The starting design is an antibody Fv directed at a bacterial BolA-like protein.

Target sequence: MEFQPLVELIQSNIEDAKVQITDLTGTQNHLGLLVVSDVFSGKMLIAQHQIIMDILKEKLKEEIHAVQIKTLTHEQAKSQGINI

Starting Fv: VH: QVQLVQSGAEVKKPGASVKVSCKASGYTYTLAYINWMRQAPGQGLEWMGWIFLYNGHTTYADKFQGRVTFTLDTSISTAYMELSRLRSDDTAVYYCARGGIGFGSEEEPEIWGQGTLVTVSS VL: DVVMTQSPLSLPVTLGQPASISCRSSQSAEKGIVWKFLHWYLQKPGQSPQLLIYEVSNRASGVPDRFSGSGSGTDFTLKISRVEAEDVGVYYCMQTVQYPYTFGQGTKLEIK

Here is the predicted structure of the unmutated complex.
């Protein structure tokens, strides 16, 4: 997978994370990040996304130009038919 | 609550440049994009590009590449759009707009400035 | 460029009646089942545009539930279940799937 190091970075920081990364524009540096974890339970959306941003902050300085983030709990992913 | 306040109307001659400011007030959150759009009188909306607040990366619509520049001054929470070599068909209201606050995604415009009329006439 | 085609361009409606606006994109405004890139805006007379619907079907904050969005692929619809006087203005769909981001031509909703 082209983005496996990034998947592994997120998973190393969030124990139960399931991660899917999509190249949104075909440029390999504008990424959609789908992260499924129960760490998001009970948090506002901004706080959920900040968890991911803190993990990625060094990559966002140089390698990743733009991100769009979608965060779900495992229950939410299941209810939406998302199997990753 | 975030608001975007833009600089006032401008009248320019063909060949000049204009620089429009877009100041964020209230809460500032860096996981967001400032989009710039314009709307000629009686016309629809045209996207010009964006700047990512986190890293300063810019993307310009091809039509404006080489004539437009987006910049940030983070010390005063202000984004700028500069359009050079103005022509009469650049007469429009210019908008800045920010996403990534509350319920939207980081990219689509959610909070819009009030608009800045730029008139280009000889 | 992705071309966004709205129909109708002019929409006179009687107060209290439903309204429906179609938006067709020249390419899919989706990537997989997760990523949706079709949004709707309302520009009331003399005002800046305001976000109504993001990612096909999600209402923006403060938008009444009489507004709904639906669709998939290249075909999308905005519906107003009962038109009120405050709904007057120009409605735009917008895609954010591919640069340059583009808007539809606008649909002018008026009370007849």
């Amino acid at each position: 997978m082209e983005f496996q190091p990034l998947v592994e970075l997120i998973q190393s920081n969030i124990e139960d994370a399931k991660v899917q990364i999509t190249d949104l524009t075909g440029t390999q540096n504008h990424l959609g990040l789908l992260v499924v974890s129960d760490v998001f339970s009970g948090k506002m959306l901004i706080a959920q996304h900040q968890i991911i941003m803190d993990i990625l902050k060094e990559k966002l300085k140089e390698e990743i130009h733009a991100v769009q983030i979608k965060t779900l709990t495992h229950e939410q992913a299941k209810s939406q038919g998302i199997n990753i | 609550q975030v608001q975007l306040v833009q600089s006032g109307a401008e009248v320019k001659k063909p060949g000049a440049s204009v620089k429009v400011s877009c100041k964020a007030s209230g809460y500032t959150y860096t996981l967001a994009y400032i989009n710039w759009m314009r709307q000629a009188p009686g016309q629809g909306l045209e996207w010009m590009g964006w700047i990512f607040l986190y890293n300063g990366h810019t993307t310009y619509a091809d039509k404006f590449q080489g004539r437009v520049t987006f910049t940030l001054d983070t010390s005063i929470s202000t984004a700028y759009m500069e359009l050079s070599r103005l022509r009469s068909d650049d007469t429009a209201v210019y908008y800045c707009a920010r996403g990534g606050i509350g319920f939207g995604s980081e990219e689509e415009p959610e909070i819009w400035g009030q608009g800045t009329l730029v008139t280009v006439s000889s | 460029d992705v071309v966004m085609t709205q129909s109708p361009l002019s929409l006179p409606v009687t107060l209290g009646q439903p309204a429906s606006i179609s938006c067709r994109s020249s390419q899919s405004a989706e990537k997989g089942i997760v990523w949706k890139f079709l949004h709707w805006y309302l520009q009331k007379p003399g005002q800046s545009p305001q976000l109504l619907i993001y990612e096909v079907s999600n209402r923006a904050s403060g938008v009444p539930d009489r507004f709904s969005g639906s669709g998939s692929g290249t075909d999308f619809t905005l519906k107003i279940s009962r038109v009120e006087a405050e709904d007057v203005g120009v409605y735009y769909c917008m895609q954010t799937v591919q640069y340059p981001y583009t808007f539809g031509q606008g649909t002018k909703l008026e009370i007849k």

All structures and binding outcomes here come from computation, and none is measured. Residues are numbered sequentially along each chain, not by an antibody scheme.

The heavy chain covers the target's helices and a neighbouring strand. Heavy-chain Y29, L31 and Y54 lie along the helical surface between target I46 and L60, while heavy-chain Y33, W50 and F52 surround target A66. Light-chain W35 spreads across the target's sheet, light-chain Y99 hydrogen-bonds to target H30, and light-chain E55 forms a salt bridge with target K70. This design begins as the current lead.

## Mutant 1: heavy-chain L31G/I101V

The binder with heavy-chain L31G/I101V is predicted to bind more avidly than the starting design. In CDR-H1, L31 rests against target H49 and M53, whereas glycine only grazes M53. In CDR-H3, V101 brushes target I46, where isoleucine has no lasting contact. Heavy-chain Y29 now reaches target H49, Q50 and M53, so removing bulk may let its ring settle against the helix. Both edits carry forward, their separate shares unknown.

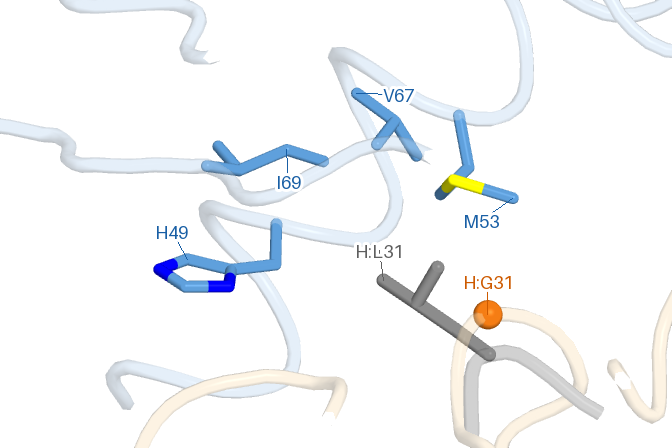
Heavy-chain L31G, with the old side chain gray, the new residue orange, and target H49, M53, V67 and I69 blue. In every panel, a dashed line is a polar contact in that particular model; the text counts only contacts that most of the models share.

## Mutant 2: heavy-chain Y27I/G102A

Heavy-chain Y27I/G102A seems to leave predicted affinity intact. Y27 in CDR-H1 skims target I46, and G102 in CDR-H3 skims target L45. Neither replacement keeps a steady contact, which suggests that these glancing touches contribute little. The current lead stays.

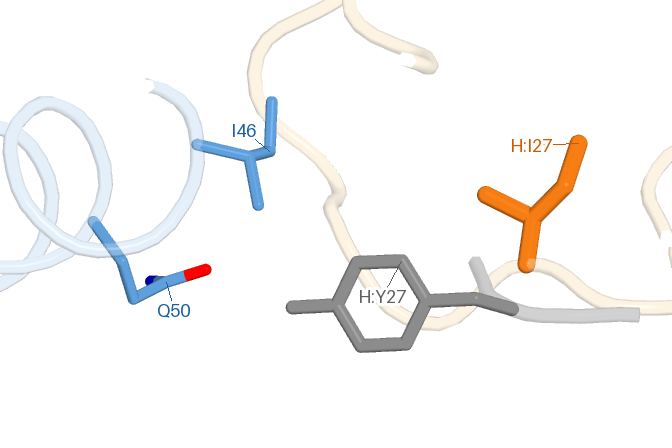
Heavy-chain Y27I with target I46 and Q50.

## Mutant 3: heavy-chain G56R/E108D

According to the structural model, heavy-chain G56R/E108D increases binding. Position 56 in CDR-H2 has no stable target contact before or after. In CDR-H3, the shorter D108 meets target I46, which glutamate does not hold. Heavy-chain E107 gains contact with target M44 and a hydrogen bond to the L45 backbone, and heavy-chain N55 bonds to the target I64 backbone. These gains apparently outweigh the loss of heavy-chain E106's bonds to target H49 and I69 and of heavy-chain Y29's contact with target M53. Both edits carry forward.

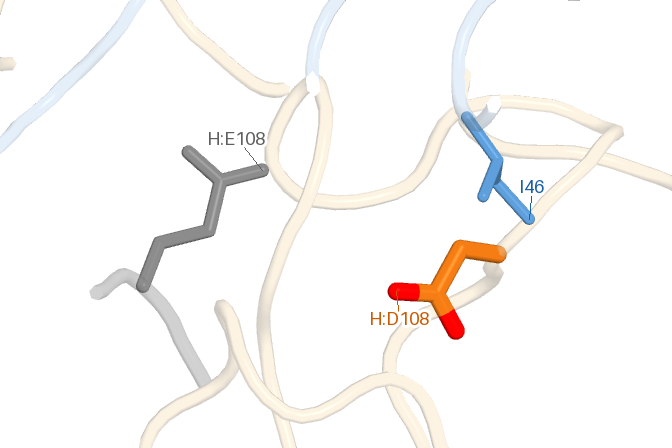
Heavy-chain E108D beside target I46, with the old binder laid onto the new pose.

## Mutant 4: heavy-chain Y54R/light-chain Y99R

Owing to heavy-chain Y54R/light-chain Y99R, the modelled complex weakens greatly. In CDR-H2, Y54 lies across target M53, K57 and L60, and arginine retains only M53. In CDR-L3, R99 loses the tyrosine's packing and hydrogen bond with target H30 and scarcely reaches T25. Heavy-chain E107 and D108 also release target I46. Flexible, charged side chains may be poor substitutes for rings at one or both sites. The pair is dropped.

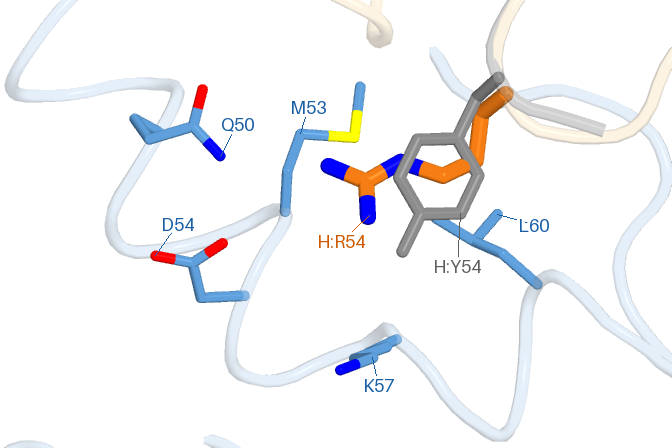
Heavy-chain Y54R with target Q50, M53, D54, K57 and L60.

## Mutant 5: heavy-chain Y29S/N55S

The binder with heavy-chain Y29S/N55S is expected to bind less avidly than the current lead. S29 loses the tyrosine's contact with target I46. In CDR-H2, N55 hydrogen-bonds to the backbone of target L60, I64 and H65, while serine simply rests against target K61. Serine is probably too short to stand in for the ring, the amide or both. Neither edit is kept.

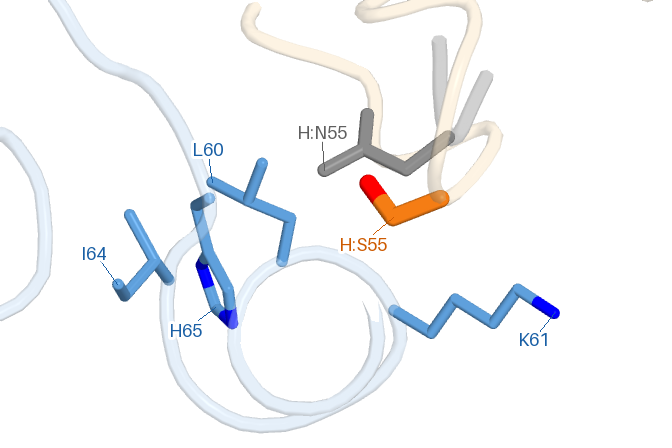
Heavy-chain N55S with target L60, K61, I64 and H65.

## Mutant 6: heavy-chain F52S/light-chain W35N

Heavy-chain F52S/light-chain W35N seems to diminish predicted affinity sharply. F52 in CDR-H2 covers target A66 and V67, and serine holds neither. W35 in CDR-L1 spans target T22, L24, G32, L33, Q68 and K70 and hydrogen-bonds to T22, while asparagine merely grazes T22. Light-chain F37 picks up target L24 and Q68, but this apparently cannot replace so much buried aromatic surface. The current lead stays.

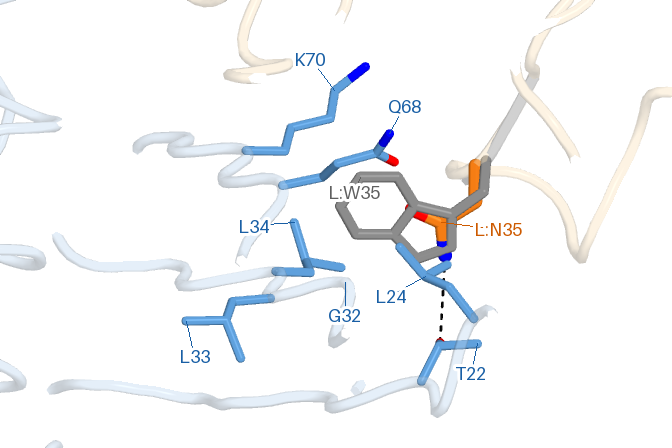
Light-chain W35N with target T22, L24, G32, L33, L34, Q68 and K70.

## Mutant 7: heavy-chain G99Q

In the structural model, heavy-chain G99Q increases binding to the target. This CDR-H3 position goes from no steady contact to a faint touch on target Q68. The larger change is at heavy-chain V101, which now nestles against target V67 and I69 and makes a backbone-to-backbone hydrogen bond with I69. Glutamine is less flexible than glycine and may favor a loop shape that pairs with the target strand. The edit carries forward.

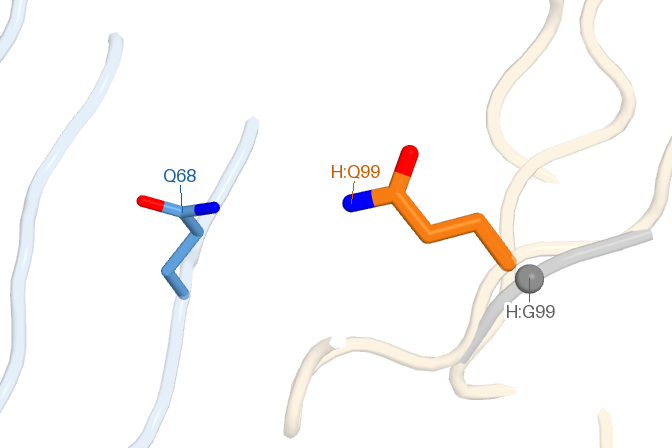
Heavy-chain G99Q beside target Q68.

## Mutant 8: heavy-chain Y33N/V101N

With heavy-chain Y33N/V101N, the complex is predicted to weaken greatly. Y33 in CDR-H1 covers target A66 and hydrogen-bonds to the V67 backbone, and asparagine does neither. N101 keeps the contact and backbone bond with target I69 but loses H49 and V67. That bond alone thus seems insufficient without the side-chain fit around it. Both edits are dropped.

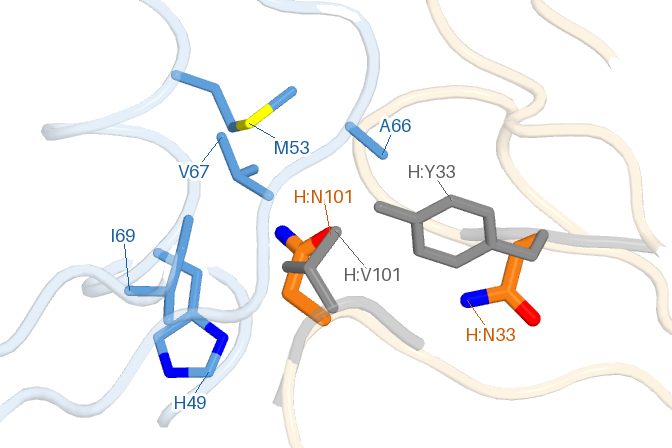
Heavy-chain Y33N/V101N with target H49, M53, A66, V67 and I69.

## Mutant 9: heavy-chain L53I/F103Y

The binder with heavy-chain L53I/F103Y is predicted to bind about as avidly as the current lead. Neither residue at position 53 in CDR-H2 engages the target, and either ring at 103 in CDR-H3 just skims target Q68. Such conservative changes at the margin presumably alter little, and they are not carried forward.

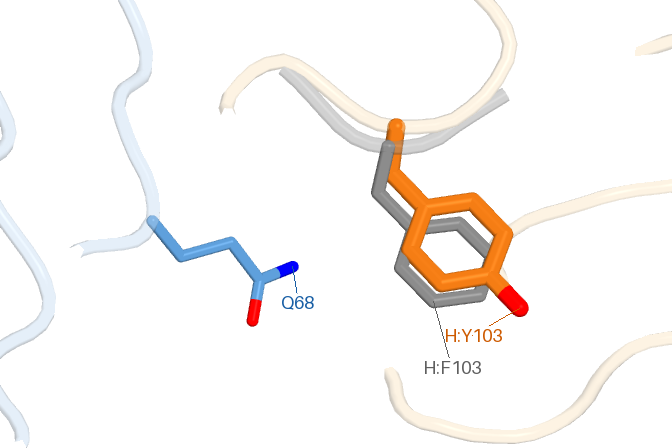
Heavy-chain F103Y beside target Q68.

## Mutant 10: heavy-chain D108N

Heavy-chain D108N appears to leave computed affinity intact. The amide sits against target I46 as the acid does, suggesting that the charge is dispensable. Heavy-chain Y29 gains a hydrogen bond to target Q50, while heavy-chain E107 releases target L45 and light-chain K31 loses its bond to the target D23 backbone. The current lead keeps D108.

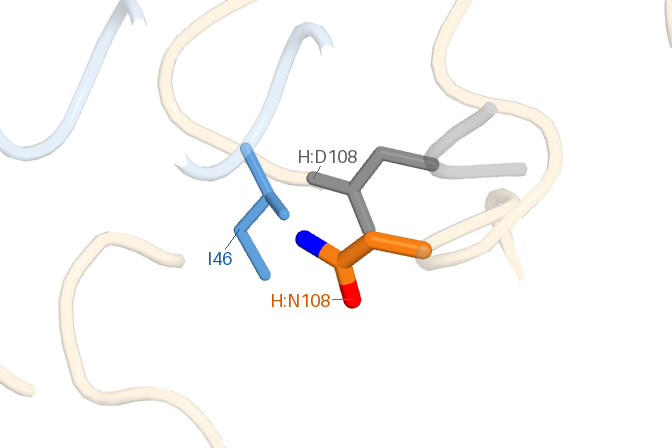
Heavy-chain D108N beside target I46.

## Mutant 11: heavy-chain S105L

According to the model, heavy-chain S105L leaves binding essentially unaffected. This CDR-H3 serine hardly reaches target L45, whereas leucine lies against both L45 and I46. However, heavy-chain E107 and D108 lose their hold on those same residues, so the new hydrophobic contact probably just replaces existing ones. The edit is not kept.

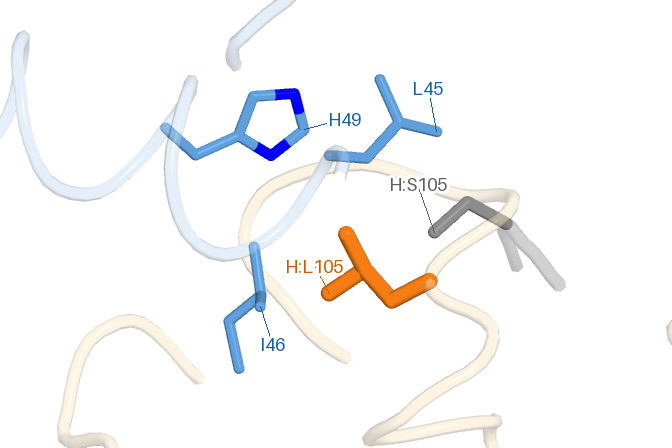
Heavy-chain S105L with target L45, I46 and H49, the old binder laid onto the new pose.

## Mutant 12: heavy-chain Y54A

With heavy-chain Y54A, the modelled complex stays about as strong as before. Tyrosine leans on target M53 and L60, and alanine only brushes them, so the ring seems to add little. The large loss in mutant 4 therefore more likely reflects the arginine introduced here, the light-chain Y99R edit, or both. The current lead stays.

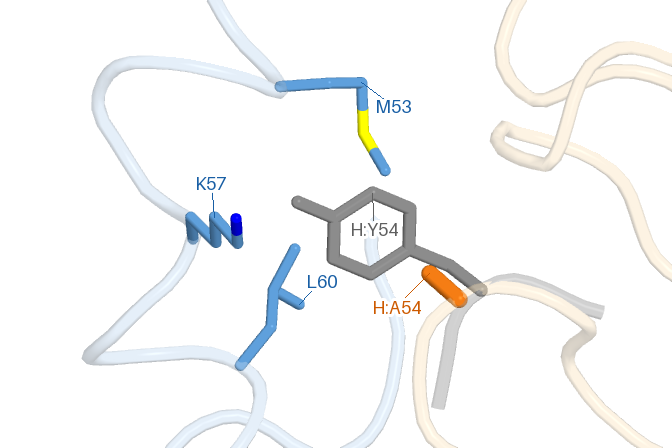
Heavy-chain Y54A with target M53, K57 and L60.

## Mutant 13: heavy-chain Y54L/Q99H

The binder with heavy-chain Y54L/Q99H is expected to bind about as avidly as the current lead. L54 keeps target L60 but gives up M53, which heavy-chain Y29 and V101 pick up. H99 loses the faint touch on target Q68, consistent with position 99 acting through loop shape more than direct contact. Neither edit is adopted.

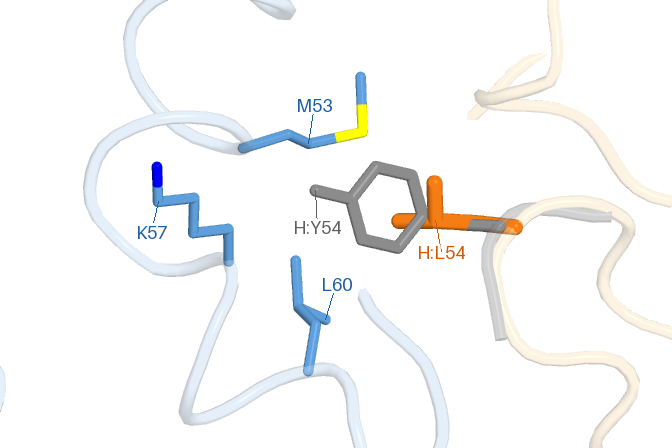
Heavy-chain Y54L with target M53, K57 and L60.

## Mutant 14: heavy-chain Y33T

Heavy-chain Y33T seems to diminish predicted affinity. Threonine loses both the contact with target A66 and the bond to the V67 backbone. Heavy-chain V101 also leaves target V67 and I69 for L45 and I46, breaking its backbone bond. This single edit suggests that Y33 both grips the strand and helps hold CDR-H3 against it. The tyrosine stays.

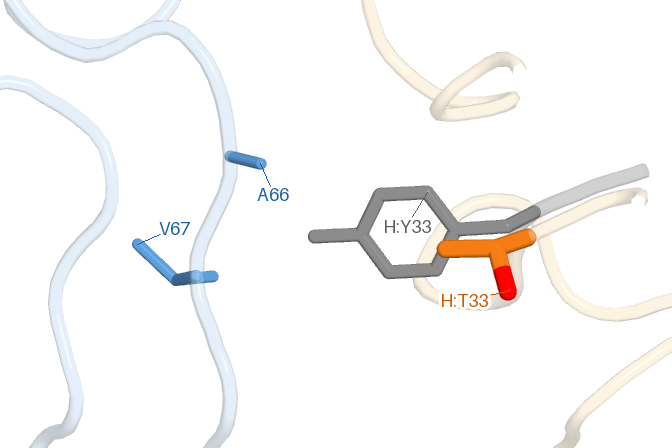
Heavy-chain Y33T with target A66 and V67.

## Mutant 15: heavy-chain Y54F/V101D

According to the structural model, heavy-chain Y54F/V101D decreases binding. F54 retains target M53 and L60 and adds K57. D101 keeps its hold on target I69 and hydrogen-bonds to H49, but loses V67. Since position 54 tolerates alanine and leucine, the likelier cost is a charge placed beside hydrophobic strand residues. The pair is dropped.

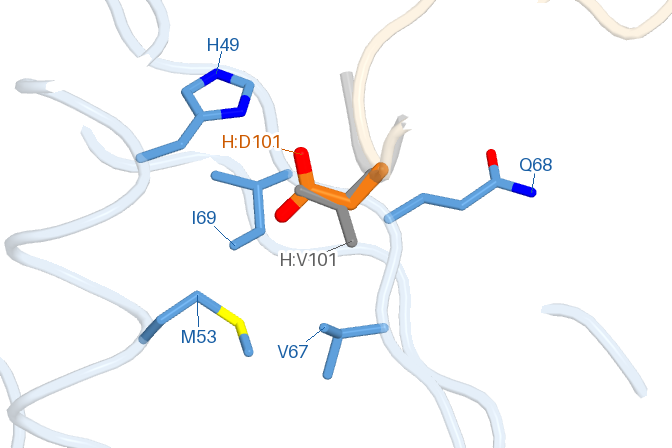
Heavy-chain V101D with target H49, M53, V67, Q68 and I69.

## Mutant 16: heavy-chain Y29Q/G102I

Owing to heavy-chain Y29Q/G102I, the predicted complex weakens greatly. Q29 still meets target I46, and I102 presses against target H49 and I69, which glycine only grazes. The contacts do not explain the loss, though a branched residue replacing glycine might strain the loop. The current lead stays.

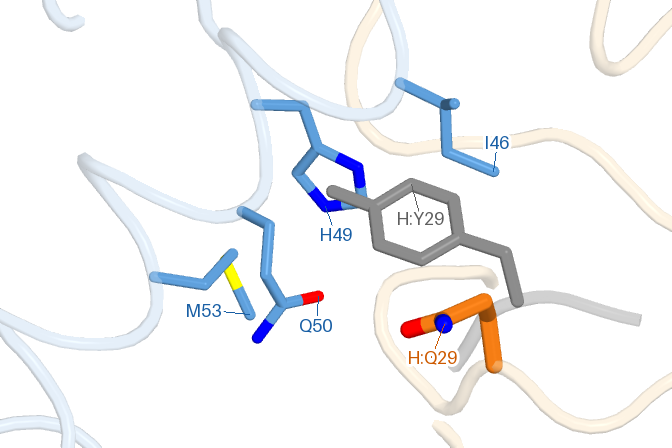
Heavy-chain Y29Q with target I46, H49, Q50 and M53.

## Mutant 17: heavy-chain F103G

The binder with heavy-chain F103G is predicted to bind about as avidly as the current lead. Position 103 has only marginal contact with target Q68 either way, so its ring appears dispensable. Light-chain K31 loses its bond to the target D23 backbone at no evident cost. The edit is not kept.

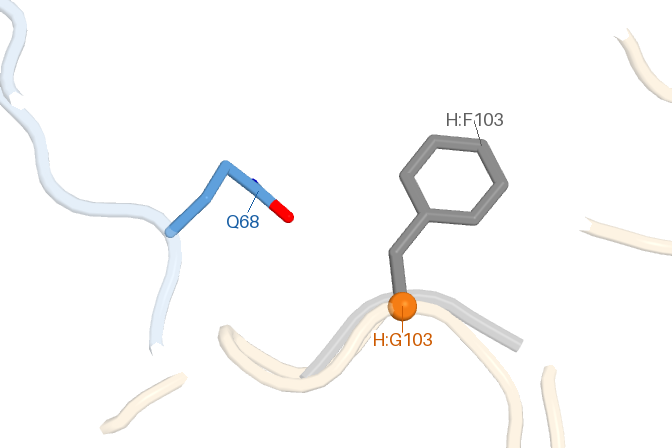
Heavy-chain F103G beside target Q68.

## The resulting design

The best design is mutant 7, which carries heavy-chain L31G/G56R/G99Q/I101V/E108D and an unchanged light chain. Its predicted binding is far better than the starting design's, and its interface is modelled with confidence.

Final Fv: VH: QVQLVQSGAEVKKPGASVKVSCKASGYTYTGAYINWMRQAPGQGLEWMGWIFLYNRHTTYADKFQGRVTFTLDTSISTAYMELSRLRSDDTAVYYCARQGVGFGSEEDPEIWGQGTLVTVSS VL: DVVMTQSPLSLPVTLGQPASISCRSSQSAEKGIVWKFLHWYLQKPGQSPQLLIYEVSNRASGVPDRFSGSGSGTDFTLKISRVEAEDVGVYYCMQTVQYPYTFGQGTKLEIK

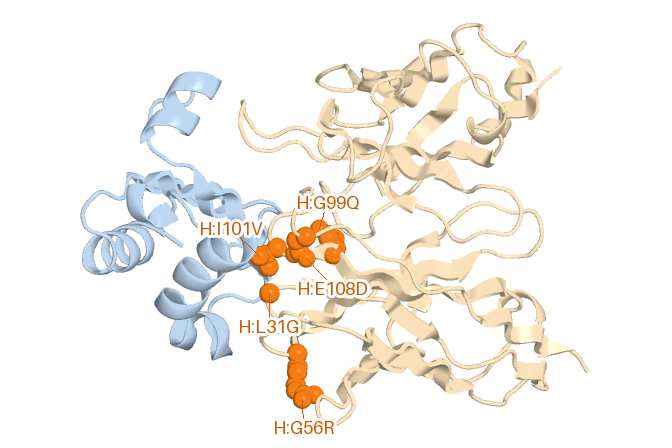
The whole final complex, with the target pale blue, the binder pale orange and side chains that differ from the start as orange spheres.

## What this target wants

The predictions favor aromatic side chains against the target's strands. Heavy-chain Y33 has the clearest support, covering target A66 and bonding to the V67 backbone. Paired edits also point to heavy-chain F52 beside it, light-chain W35 across the sheet and light-chain Y99 at target H30, and they support keeping heavy-chain Y29 on target I46 and the heavy-chain N55 amide against the target backbone. The salt bridge from light-chain E55 to target K70 persists but is untested.

In the heavy chain, the predictions favor a small hydrophobic residue at 101, fitted against target V67 and I69 and paired with the I69 backbone. That arrangement comes with glycine at 31 and glutamine at 99, where histidine also seems tolerated. Aspartate or asparagine serves at 108, while positions 54, 103 and 105 accept considerable changes in size without a predicted gain.

The predictions disfavor replacing the strand-facing rings with small polar residues, and they disfavor the mutants with a polar or charged heavy-chain 101. Arginine at heavy-chain 54 or light-chain 99 and a bulky branch at heavy-chain 102 also warrant caution, although each is seen only alongside another edit.